The starting design is a 75-residue minibinder that lays two helices against a largely helical face of the flagellar protein FliJ from Oceanospirillales.

Target: MSTSVQLLEKCLEIQQQRYREAMKKALQSEQSLNQQRDQLTYLQQAISDYRTDTDTQVTPMSVINLIRFRNLLQQVADLQHQRVDRGQEEYNQLSLEAAGEHRKLKAMEKLLEKIQQKSRMKLIKSEQKMLDDHAIRQYIDQRQDA

Starting design: MEKKIEKLISEDIEELAEAFKEEKDENPEEVERIYGDQLEAMARVANIASNVDDEEEFEKRKKKYKKKLKKLIKK

The binder's first helix runs along target M61, N65, R68 and L72, while its second covers target F69 and reaches a patch around Y42, V76 and R83. All structures and binding effects here are computed, not measured, and reflect how a prediction model judges the interface. Each mutant carries replacements in the template, the best binder so far.

Problem: Binder E15 rests against target R68, while E22 and V52 graze target M61 and Q39. What do E15D, E22S and V52I do?

Solution: The mutant is computed to be neutral, and the template stays. D15 forms a salt bridge with R68, S22 has no lasting contact and I52 remains peripheral. An exposed charge pair may add little.

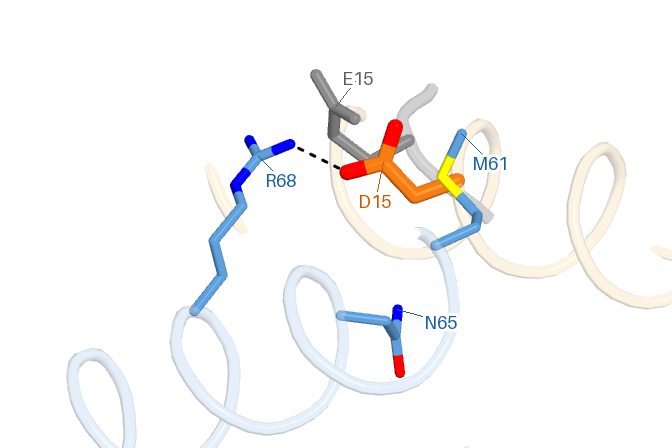
E15D near target M61, N65 and R68, with the old side chain gray, the new one orange and target residues blue. The close-ups each come from a single predicted structure, whose polar contacts are dashed; the text counts only contacts that most of the models share.

Problem: Binder D12 brushes target R68, F69 and L72, A19 meets target M61, and A41 meets target F69. How do D12S, A19V and A41P fare?

Solution: Together they are computed to be strongly unfavorable. S12 only grazes target N65, V19 and P41 keep their partners, and binder Q38 loses F69. Proline may distort the second helix, though its effect is not isolated.

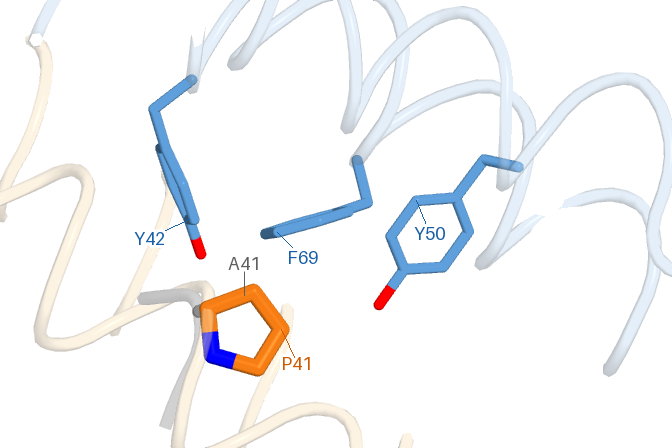
A41P with target Y42, Y50 and F69.

Problem: Binder L8 lies against target L72. What follows from L8Q?

Solution: This replacement is computed to be favorable and enters the template. Q8 keeps the L72 contact and hydrogen-bonds to target Q75. Glutamine probably suits this spot by offering both a nonpolar stem and a polar tip.

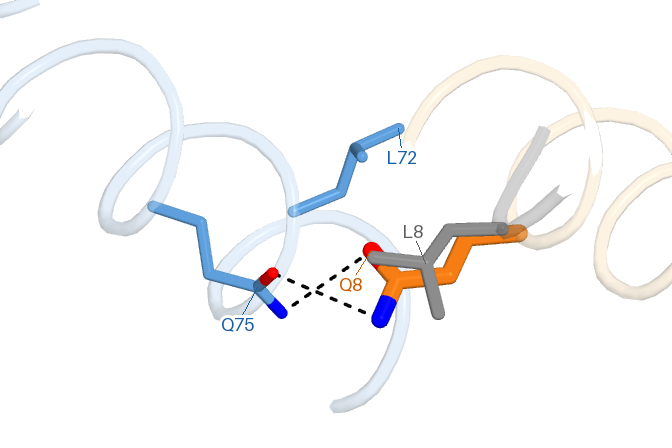
L8Q with target L72 and Q75.

Problem: In this template, binder D12 forms a salt bridge with target R68, A41 touches target F69, and R44 touches target Y42. What about D12L, A41K and R44Y?

Solution: The computed effect is neutral, so none is kept. L12 contacts target N65, R68 and F69, with a backbone hydrogen bond to N65, while K41 and Y44 retain their partners. The new packing may offset the lost salt bridge.

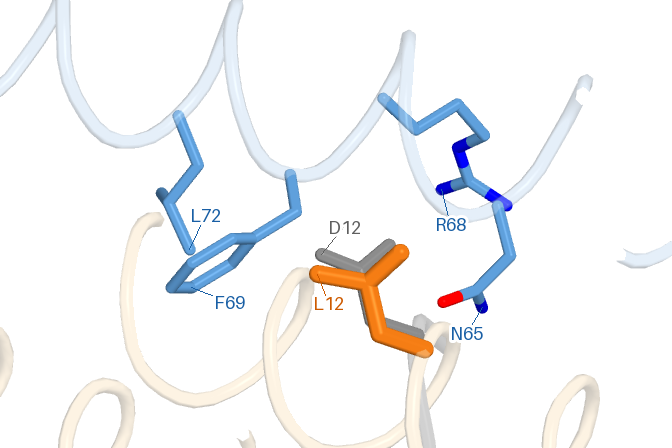
D12L with target N65, R68, F69 and L72.

Problem: Binder M42 touches target F69, and R44 target Y42. Binder I48 nestles among target Q39, Y42, L43, V76 and Q80, its backbone hydrogen-bonded to R83. How do M42L, R44Y and I48V compare?

Solution: This set is computed to be unfavorable and is dropped. L42 keeps F69, Y44 adds L43, and V48 gives up Y42. Binder I5, L16 and Q38 also lose contacts, suggesting that the helices sit less snugly.

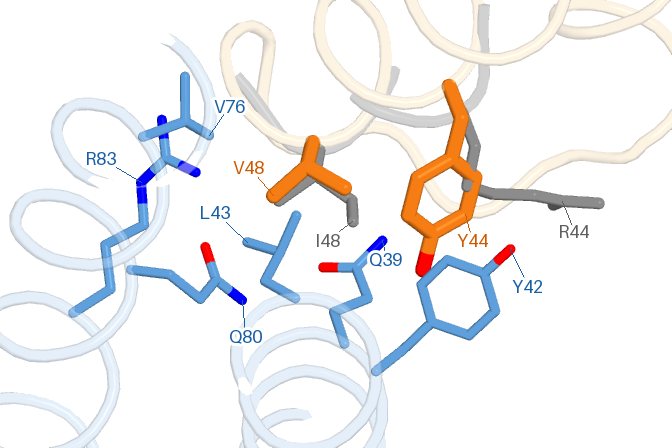
I48V and R44Y with target Q39, Y42, L43, V76, Q80 and R83.

Problem: Binder D12 pairs with target R68, A19 meets target M61, and E23 grazes target T59. What comes of D12K, A19L and E23Y?

Solution: The mutant is computed to be highly unfavorable. K12 lies against target R68 and F69, L19 adds target S62, and Y23 covers T59 and M61. However, binder E11 and E15 both lose R68, perhaps because lysine repels that arginine.

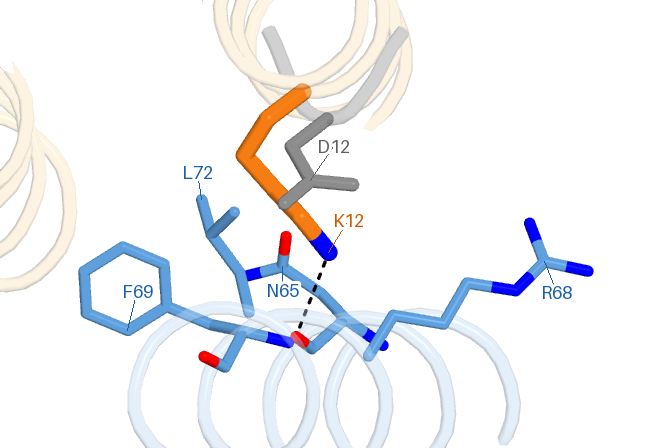
D12K with target N65, R68, F69 and L72.

Problem: Binder E15 touches target R68 and has a backbone hydrogen bond with target N65. Binder Q38 meets target Y50 and F69, and V52 grazes target Q39. What do E15D, Q38R and V52D change?

Solution: They are computed to be neutral and are left out. D15 again pairs with R68, and D52 stays marginal. R38 keeps both aromatic partners, plausibly because its long stem packs much like glutamine's.

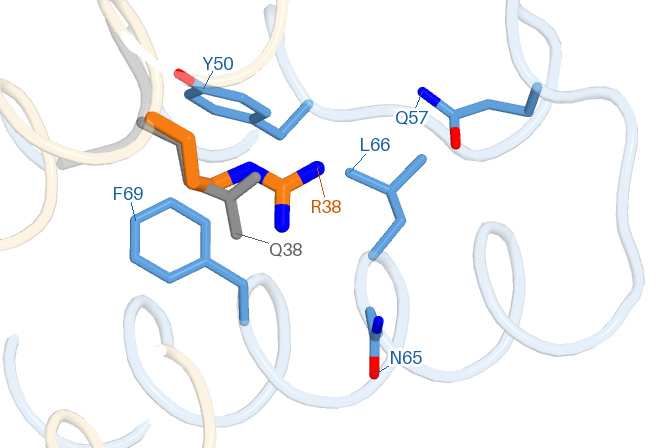
Q38R with target Y50, N65 and F69.

Problem: Binder Q8 engages target L72 and Q75, E15 target N65 and R68, and Q38 target Y50 and F69. How do Q8L, E15H and Q38E perform?

Solution: The combination is computed to be unfavorable. L8 and H15 keep L72 and R68 but lose their hydrogen bonds, and E38 scarcely reaches the aromatic rings. Undoing the earlier gain at position 8 probably contributes.

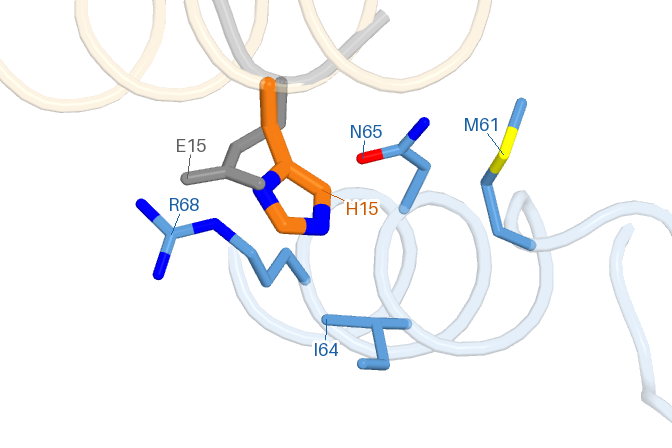
E15H with target M61, I64, N65 and R68.

Problem: Binder I48 fills the pocket lined by target Y42, L43 and V76. What is the effect of I48T?

Solution: It is computed to be strongly unfavorable, and the binder can no longer be placed reliably. Threonine's hydroxyl probably suits this largely nonpolar pocket poorly.

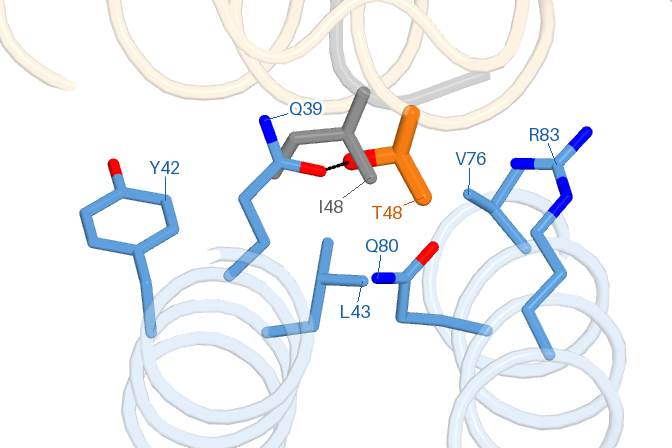
I48T with target Q39, Y42, L43, V76, Q80 and R83.

Problem: Binder E22 lightly touches target M61, I34 target Q57, and D53 target Q35 and Q39. What happens with E22Y, I34L and D53Y?

Solution: The mutant is computed to be unfavorable. Y22 and L34 make no lasting contact. Y53 lies along target Q35, Q36 and Q39 and hydrogen-bonds to Q80, which binder I48 loses. This gain at the rim may disturb the pocket.

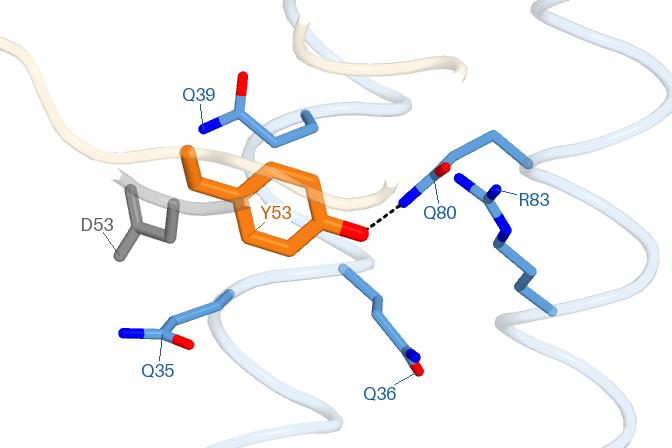
D53Y with target Q35, Q36, Q39, Q80 and R83.

Problem: Binder I48 also contacts target Q39 and Q80 around that pocket. How does I48F fare?

Solution: This replacement is computed to be severely unfavorable, with no dependable binding arrangement. Phenylalanine is nonpolar, but its rigid ring is probably too large.

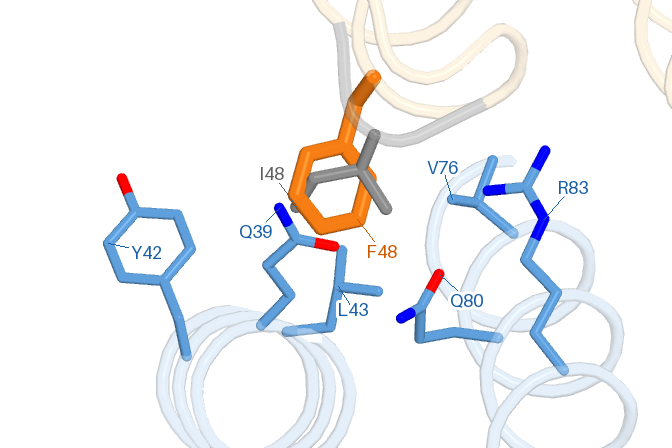
I48F with target Q39, Y42, L43, V76, Q80 and R83.

Problem: Binder R44 leans on target Y42. What does R44K do?

Solution: The effect is computed to be negligible, and the template is unchanged. K44 keeps the contact, so arginine's particular tip seems unnecessary.

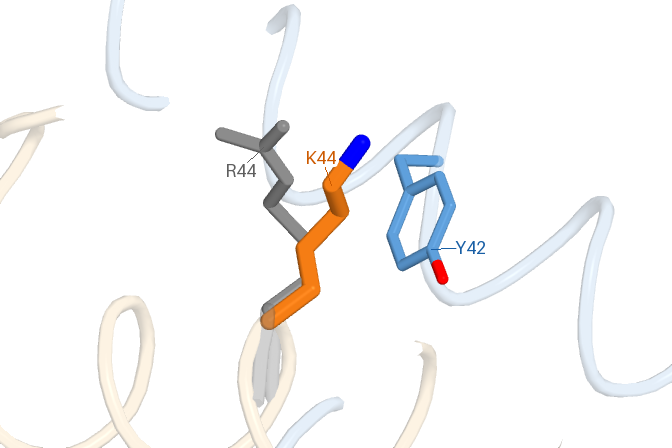
R44K with target Y42.

Problem: Binder A49 touches target V76, and its backbone hydrogen-bonds to target R83. What results from A49F?

Solution: The replacement is computed to be unfavorable. F49 keeps both interactions and adds target L79, but binder I5 loses V76 and binder I9 loses target L72. The ring may push the first helix away.

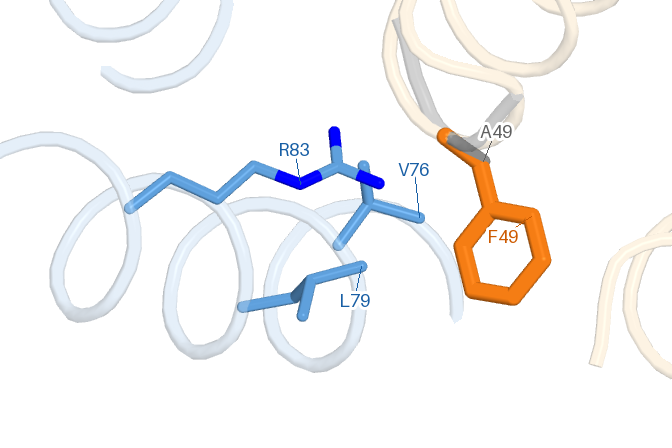
A49F with target V76, L79 and R83.

Problem: Binder R44 meets target Y42, V45 meets target L72 and V76, and I48 occupies the pocket. How do R44Y, V45A and I48V fare?

Solution: This mutant is computed to be favorable and becomes the template. Y44 spans target Q39 and Y42, A45 keeps only V76, and V48 retains every partner but Y42. Smaller side chains may let the helix settle closer. R44Y and I48V were unfavorable alongside M42L, so context matters, and no replacement earns sole credit.

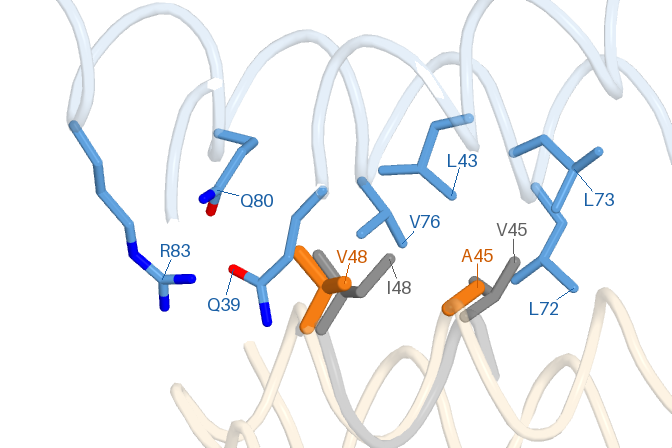
I48V and V45A with target Q39, L43, L72, V76 and R83.

Problem: Binder Q8 engages target L72 and Q75, Q38 contacts target Y50 and F69, and V48 sits in the pocket. What follows from Q8M, Q38E and V48I?

Solution: They are computed to be strongly unfavorable. M8 touches both partners without the Q75 hydrogen bond, E38 loses a backbone hydrogen bond with Y50, and I48 keeps valine's contacts. Binder Y44 loses target Q39 and binder A49 loses target V76, so lost bonds and looser packing may both matter.

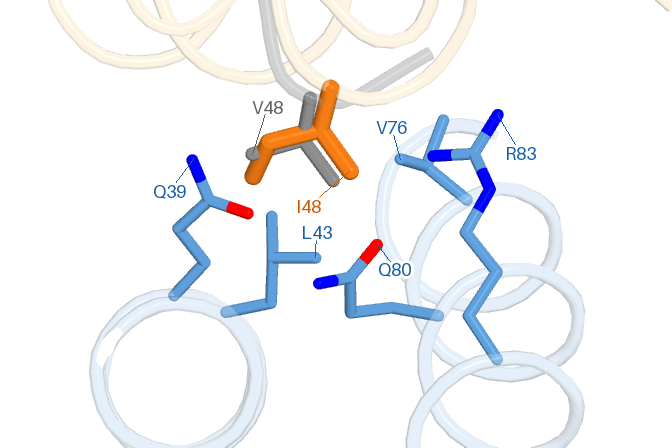
V48I with target Q39, L43, V76, Q80 and R83.

Problem: Binder Q8 hydrogen-bonds to target Q75, E15 has a backbone hydrogen bond with target N65, and Y44 covers target Q39 and Y42. What do Q8R, E15I and Y44L do?

Solution: The set is computed to be highly unfavorable, and the binder's position becomes uncertain. With no trustworthy contacts, the cause remains unclear.

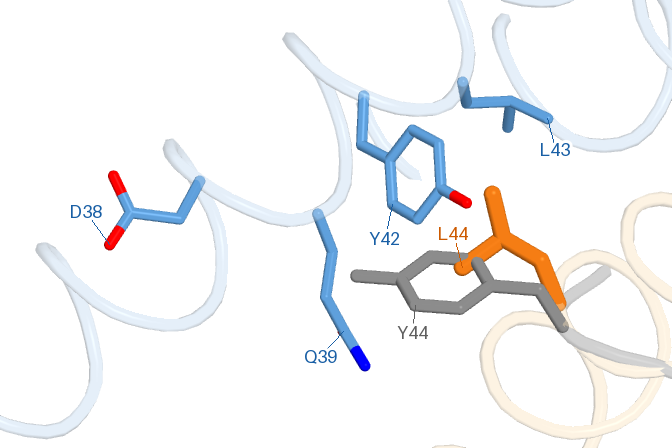
Y44L with target D38, Q39, Y42 and L43.

The best design carries L8Q, R44Y, V45A and I48V. Its interface is confidently modelled and is predicted to improve on the start.

Final design: MEKKIEKQISEDIEELAEAFKEEKDENPEEVERIYGDQLEAMAYAANVASNVDDEEEFEKRKKKYKKKLKKLIKK

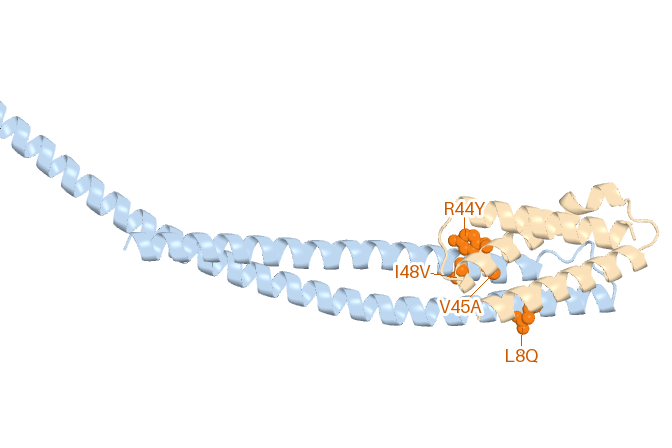
The final complex, with the target pale blue, the binder pale orange and side chains that differ from the start as orange spheres.

The predictions favor a compact, branched, nonpolar side chain at binder position 48, against target L43 and V76. Valine there works together with A45 and with Y44, which covers target Y42. Binder position 49 does better small, and position 8 does best with glutamine, bridging target L72 and Q75. Binder Q38, A41 and M42 cover target F69, while acidic E11 and D12 pair with target R68, although the salt bridge from 12 appears replaceable.

The predictions argue against threonine or phenylalanine at 48 and phenylalanine at 49. Proline at 41, lysine at 12 and glutamate at 38 are also suspect, though each appears only alongside other replacements. Extra contacts at the rim bring no predicted benefit when central packing is lost.